# A nanobody against a HIT domain protein

A leucine sat on a loop of the target, a HIT domain-containing protein from Alphaproteobacteria, forming a greasy spot in a largely acidic site. All structures and binding effects described here were computed, not measured.

Target sequence: MDRRLLDVSYPVVELETAVVRLWRDFTHPGRALLIPLAEVREIHDLEAEDYFLLMAELRRLSRVLARLYQADKMNLACFGNQVPWLHWHVIPRRRDDAQWPLSVWEELPDPSPVDDEVLAEHAERLHWALLDDDGEMS

Starting nanobody: EVQLVESGGGLVQPGGSLRLSCVGSGRSLSDFDLGWYRQAPGQEPEFLARILRLGRIYYADSVKGRFTISRDLAKSTVYLQMDYLKPEDTAVYYCNALNTMEDYEAWGQGTQVTVSS

Modelled complex:
């Protein structure tokens, strides 16, 4: 796994096809990475079955983050110009956030990192919410 | 930490088969996504196959249908069965253990595979 993805994020959970990691800078709390464990560069390099399973996990992550962080909109982005290992940014947006209505890549604000303790608390909450959204019954 | 040792490499004729083994020690292989890579001199490492902790398997297009990854967790071993070998499969083959929850990755020392008459 490319260390540039690991260095900017905090581990949350390994799903069936991908890992979920939480972005360390909290300019947009709940910003996450979805990183397929298939080492491919492009979505069209995935077999159809793997693509559908990955998209189901992306959809689930987006729904859970929107709920947990009370998003007004979700932004989903997949680039790879610097880090070619396929990955998505999954970003809860709020109308009062620092960059609304711009993308998070425009007019970059000063960094807002948080302590590992805060990251761990958010990661645990996200992990549990992903399990519940998978249809778990009490 | 986990230590990985590959074996089963060697010289084989084109069209032949080899089975590589990778034995892990120090820690259970059930904690890892397990993979095989290869590298020819002067080339970047090439991903070949991975078996995820939860059991899903991926193959690179270059080896799909010819190579098969498997594991025996009770024997702390991951395997690569290689069939219909070609001269371009000549490389050093590496076993890999990945745990992204711990930001941890381990590699074996490699085993040479040479496909030539």

Numbering runs sequentially along each chain, without an antibody scheme. That leucine was the target's Leu37, and the surrounding acids included Glu14, Glu16, Glu39 and Asp50. Each candidate carried one or two swaps in the binder and was compared with the reference, the best design up to that point.

## CDR2 and the surface around the target's Leu37

Isoleucine in place of Leu52 left the nanobody a stronger predicted binder. This CDR2 residue still packed on the target's Leu37 and now also touched Glu16. Elsewhere, the binder's Tyr58 gained a hydrogen bond to the Glu16 backbone, while its Thr100 bonded to Glu14 and packed on Val19. Moving the side chain's branch may have settled the neighbouring residues. The candidate became the reference.

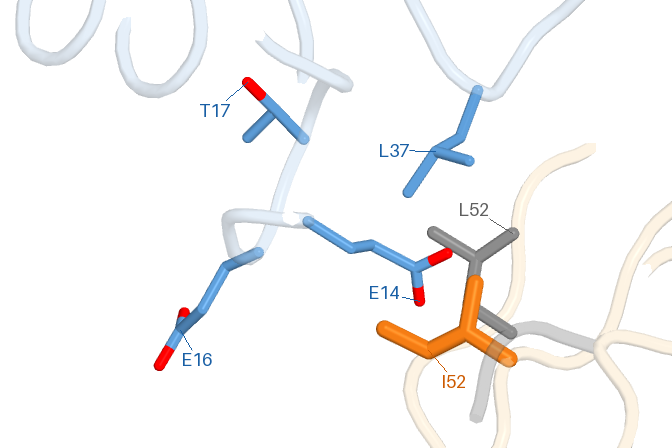
Isoleucine (orange) in place of Leu52 (gray), with target residues Glu14, Glu16, Thr17 and Leu37 in blue. Dashes in these pictures mark polar contacts in a single prediction; some don't hold up in repeat predictions, and the text doesn't count them.

Lysine in place of Tyr58, compared with the reference, was predicted to reduce affinity sharply. Besides its hydrogen bond, this CDR2 tyrosine had lain against the target's Thr17, Leu37, Ala38 and Asp50. The candidate could not be placed reliably, perhaps because a flexible, charged chain suited this partly nonpolar patch poorly.

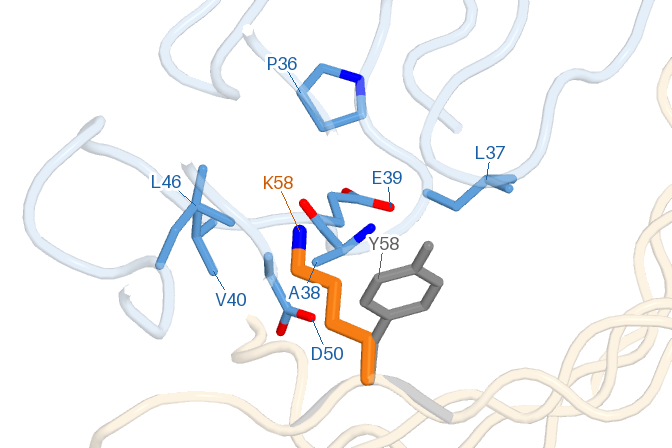
Lysine in place of Tyr58, overlaid on the earlier pose, near target Leu37, Ala38 and Asp50.

Next came asparagine in place of Arg50, also in CDR2. It hurt predicted binding. Asparagine kept the hydrogen bond to the target's Leu37 backbone, so the loss of positive charge was a plausible cause. The binder's Arg53 also lost its salt bridge to Glu14, although its Arg56 gained one to Glu49.

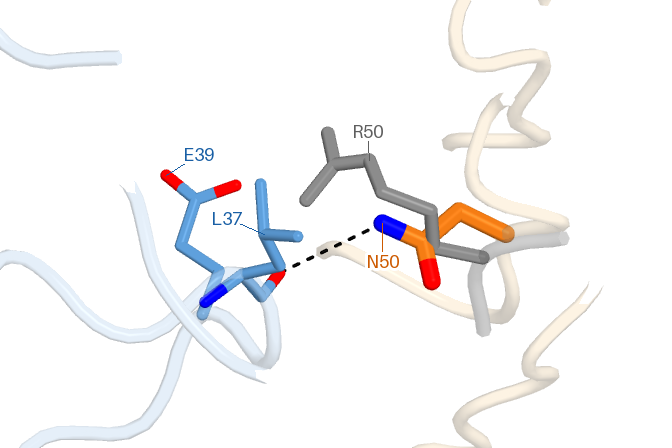
Asparagine in place of Arg50, near target Leu37 and Glu39.

## CDR1, CDR3 and the target's strands

With glutamate in place of Asp31 and valine in place of Thr100, predicted binding went down. Position 31, in CDR1, made no lasting contact either way. In CDR3, valine gave up threonine's hydrogen bond to the target's Glu14 and packed on Met1, Glu14 and Val19. Neither swap could be blamed individually.

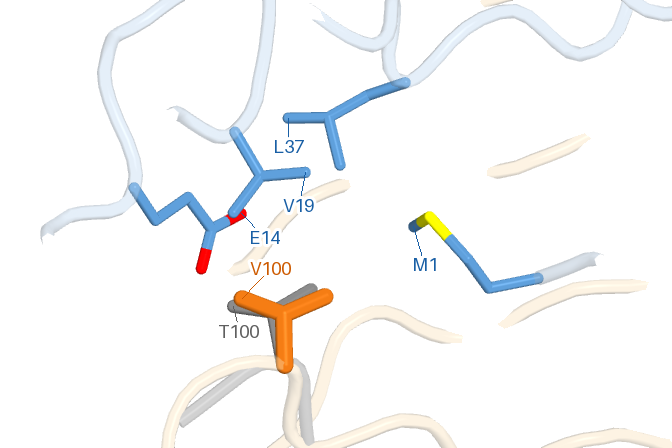
Valine in place of Thr100, near target Met1, Glu14 and Val19.

Asparagine in place of Asp103 appeared to impair binding in the model. This CDR3 residue's salt bridge with the target's Arg21 became a hydrogen bond, while the binder's Thr100 picked up contact with Met1. Since the two side chains have nearly the same shape, the negative charge probably mattered.

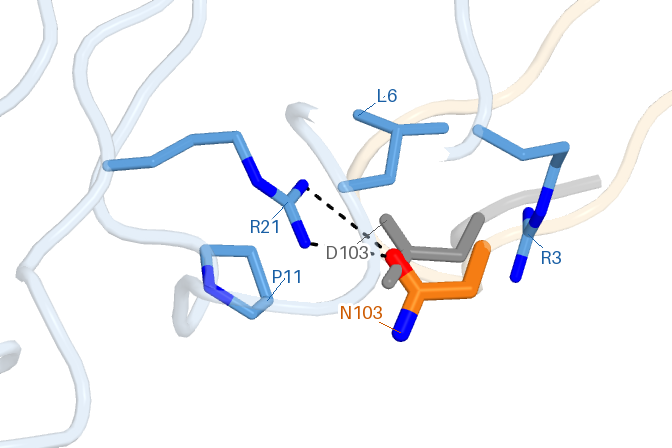
Asparagine in place of Asp103, near target Leu6 and Arg21.

## Both loops along the target's Pro11 to Thr17 stretch

Leucine in place of Arg53, together with phenylalanine in place of Met101, left a far weaker predicted binder. The CDR2 arginine had paired with the target's Glu14, and the CDR3 methionine had rested along Pro11, Val12 and Val13. No trustworthy pose emerged. The lost charge, the rigid ring or both could have been responsible.

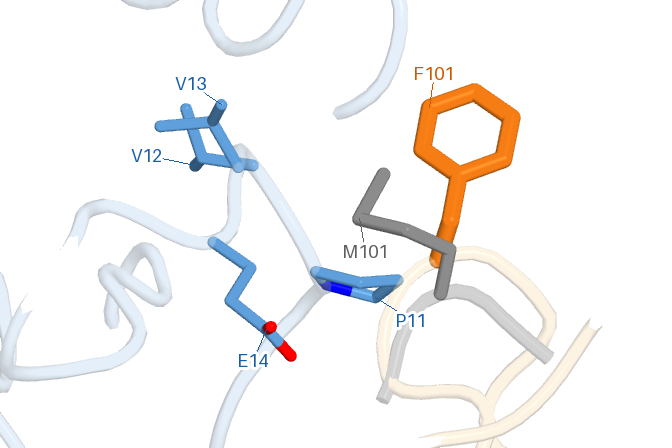
Phenylalanine in place of Met101, near target Pro11, Val12 and Val13.

Histidine in place of Tyr58, with valine in place of Thr100, was predicted to enhance affinity over the reference. Histidine kept the hydrogen bond to the target's Glu16 backbone and added one to Asp50, though it no longer touched Leu37. Valine packed on Glu14 and Val19. Valine had also been part of a losing pair, but was never tested alone, so the credit remained shared. Both swaps were carried forward.

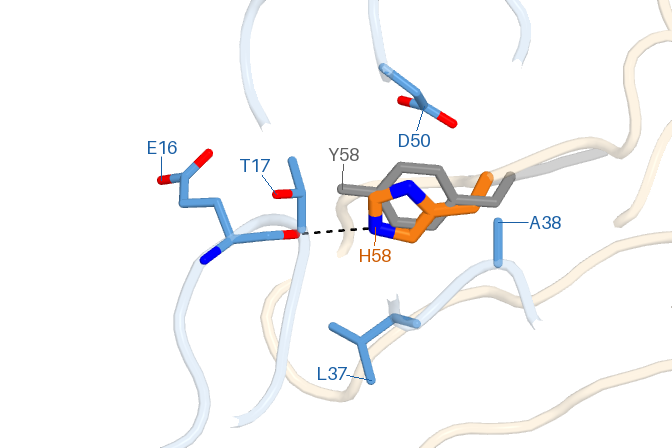
Histidine in place of Tyr58, near target Glu16, Thr17 and Asp50.

## The binder's positions 50 and 58

Consider aspartate in place of Arg50. It badly hurt predicted binding. Arginine had bonded to the target's Leu37 backbone, whereas this candidate found no convincing pose. A negative charge near Glu39 was probably repelled.

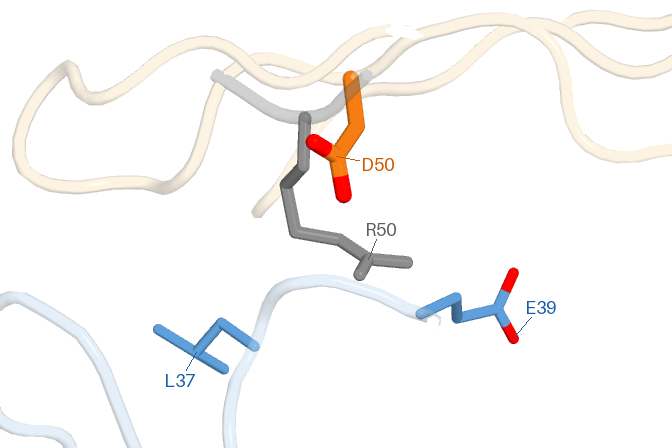
Aspartate in place of Arg50, near target Leu37 and Glu39.

With leucine in place of His58, predicted binding went up. Leucine gave up histidine's hydrogen bonds, kept the packing on the target's Thr17, Ala38 and Asp50, and restored contact with Leu37. The binder's Asp103 gained contact with Leu6, and its Ile52 lost touch with Glu16. A snug nonpolar fit apparently outweighed hydrogen bonding here, and the candidate became the reference.

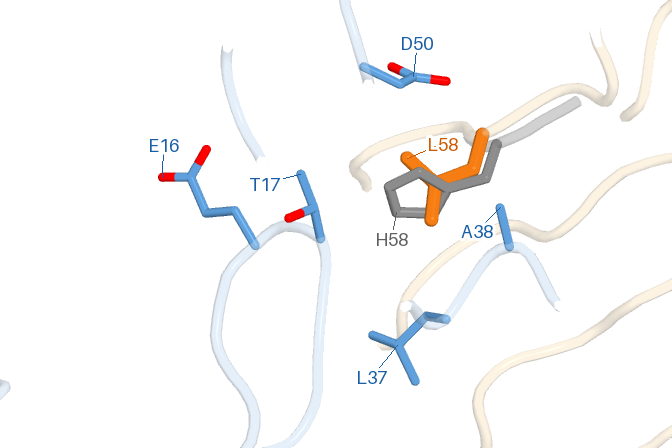
Leucine in place of His58, near target Thr17, Leu37, Ala38 and Asp50.

Leucine in place of Arg50 appeared to impair modelled binding severely. It packed on the target's Leu37, as arginine did in this reference, but could not make the backbone hydrogen bond. The binder's Leu58 lost contact with Thr17 and Leu37, and its Arg56 switched from Glu16 to Asp50. All three replacements suggested that this spot needed arginine's combination of reach, charge and hydrogen bonding.

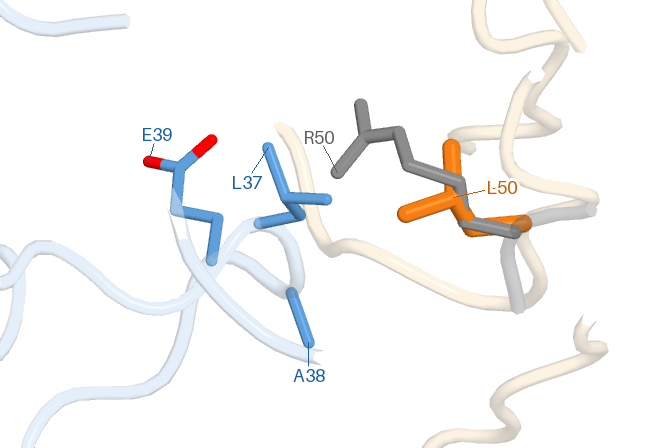
Leucine in place of Arg50, near target Leu37, Ala38 and Glu39.

## CDR3 and the target's N-terminus

Phenylalanine in place of Leu98 left a much weaker predicted binder. Leucine had only grazed the target's Met1 and Leu37, while the ring packed on Met1 and Leu6. However, the binder's Arg50 lost its packing on Leu37, its Leu58 left Thr17, and its Arg56 traded Glu16 for Asp50. Extra bulk in CDR3 may have nudged CDR2 out of position.

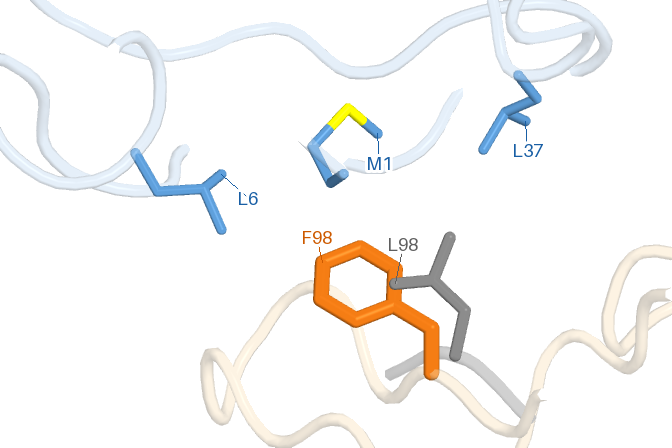
Phenylalanine in place of Leu98, near target Met1, Leu6 and Leu37.

Aspartate in place of Glu105 was predicted to roughly preserve affinity. Both acids hydrogen-bonded to the backbone of the target's Met1, so length seemed to matter little. The reference kept glutamate.

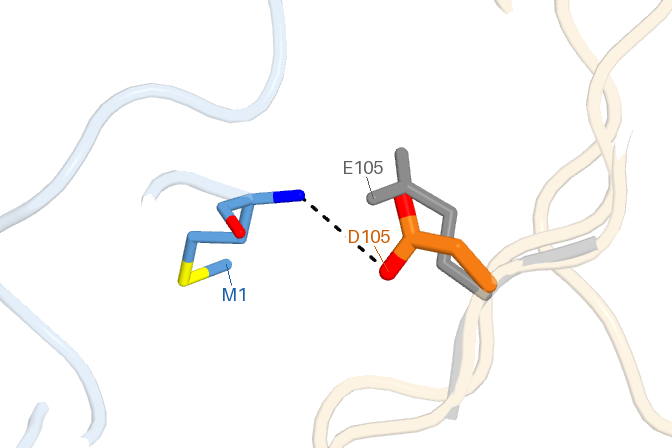
Aspartate in place of Glu105, beside target Met1.

## Residues facing the target's Glu14, Glu16 and Val19

Then came lysine in place of Arg53. It hardly changed predicted binding. Arginine's salt bridge with the target's Glu14 faded to a glancing contact, while the binder's Ile52 regained Glu16. A nearby positive charge may have been enough. Arginine stayed in the reference.

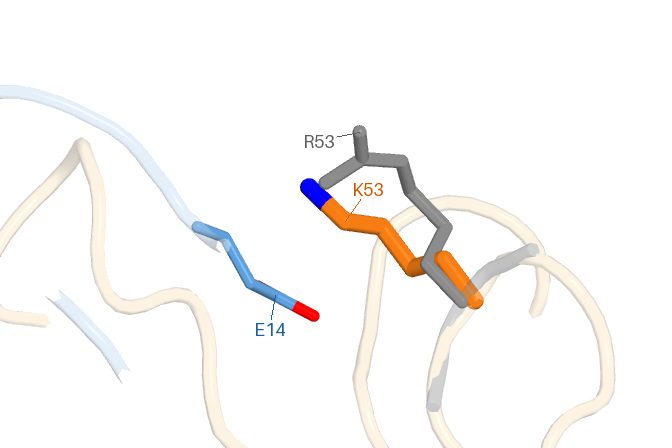
Lysine in place of Arg53, beside target Glu14.

With arginine in place of Val100, predicted binding fell steeply. Valine had nestled against the target's Glu14 and Val19, and the candidate had no dependable pose. Despite the nearby acid, arginine was probably too large for the space.

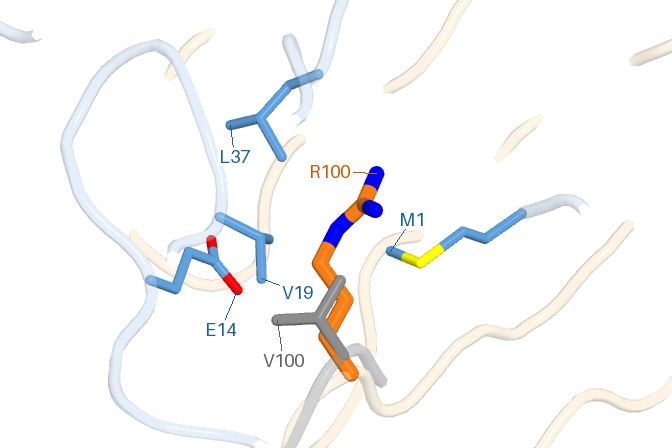
Arginine in place of Val100, near target Glu14 and Val19.

Asparagine in place of Arg56 appeared to weaken modelled binding greatly. This CDR2 arginine had both packed on the target's Glu16 and formed a salt bridge with it. Asparagine managed only a hydrogen bond to that residue's backbone, evidently a poor substitute for the charge pair.

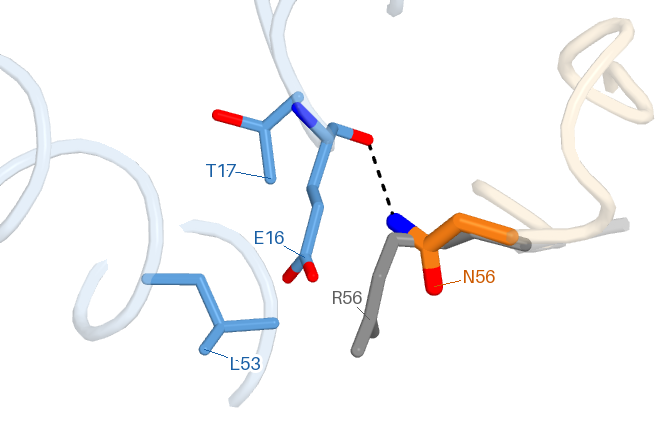
Asparagine in place of Arg56, near target Glu16 and Thr17.

Asparagine in place of Val100 left a weaker predicted binder. It kept contact with the target's Val19 and hydrogen-bonded to Arg21, but no longer packed on Glu14. The binder's Ile52 lost Leu37, its Asp103 lost Leu6, and its Arg56 moved from Glu16 to Asp50. The new bonds seemingly came at the expense of the wider fit.

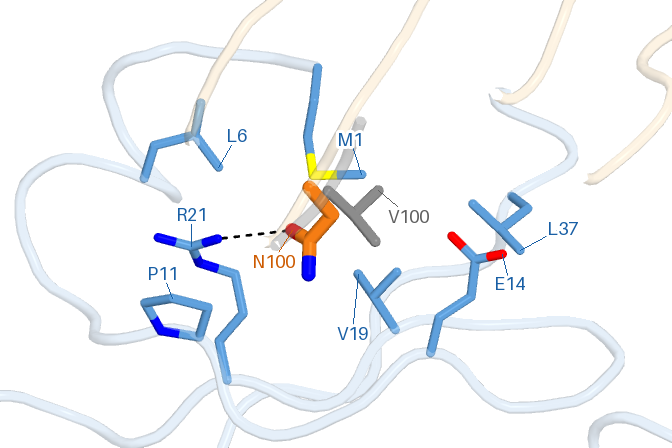
Asparagine in place of Val100, near target Glu14, Val19 and Arg21.

Glutamate in place of Val100 was predicted to reduce affinity markedly. It touched the target's Val19 and formed a salt bridge with Arg21, but lost the packing on Glu14, whose like charge may have repelled it. Although the binder's Ile52 regained Glu16, its Arg50 stopped packing on Leu37, its Met101 left Val13, and its Arg56 again switched to Asp50. The reference stood.

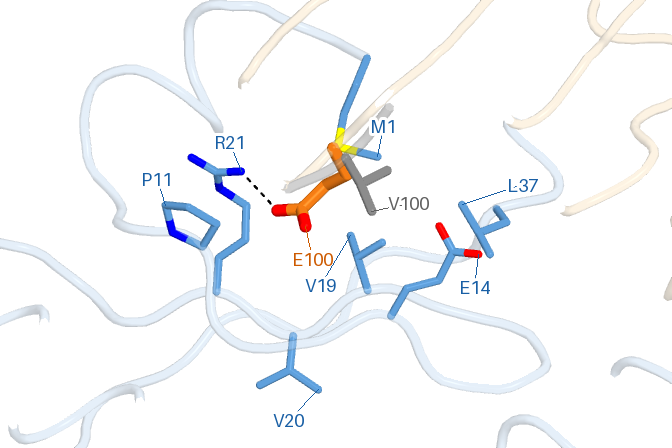
Glutamate in place of Val100, near target Glu14, Val19 and Arg21.

## The whole interface

The best design carried Ile52, Leu58 and Val100. It was predicted to bind far better than the starting nanobody, with a confidently modelled interface.

Final nanobody: EVQLVESGGGLVQPGGSLRLSCVGSGRSLSDFDLGWYRQAPGQEPEFLARIIRLGRILYADSVKGRFTISRDLAKSTVYLQMDYLKPEDTAVYYCNALNVMEDYEAWGQGTQVTVSS

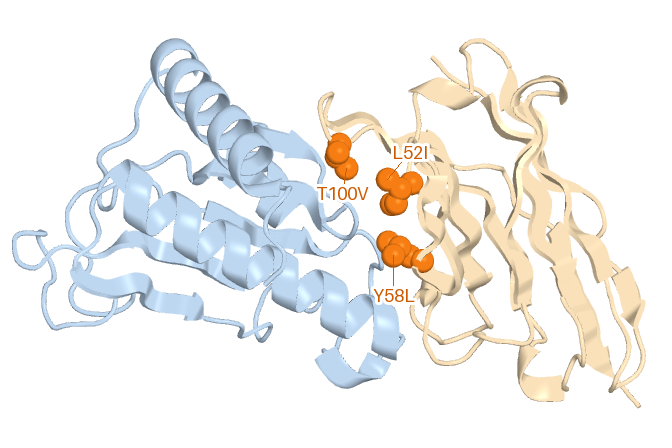
The final complex, with the target pale blue, the binder pale orange and the changed side chains as orange spheres.

The predictions favored nonpolar packing around the target's Leu37, from isoleucine at binder position 52 and leucine at 58. They favored charges around that patch: arginine at 50 against the Leu37 backbone, arginine at 56 against Glu16, arginine or lysine at 53 near Glu14, and aspartate at 103 against Arg21. Position 100 seemed best suited to a small, branched, uncharged residue, and either acid served at 105.

The binder's Met101 also lay along the target's Pro11 to Val13, and its framework Tyr37, Phe47 and Lys64 met Glu39 and Glu47, though these contacts were never tested individually.

The predictions disfavored removing the charges at 50, 56 or 103, putting lysine at 58, adding a ring at 98, and placing asparagine or a long charged residue at 100. New contacts tended not to pay when they disturbed CDR2's hold on the target's Leu37 and Glu16.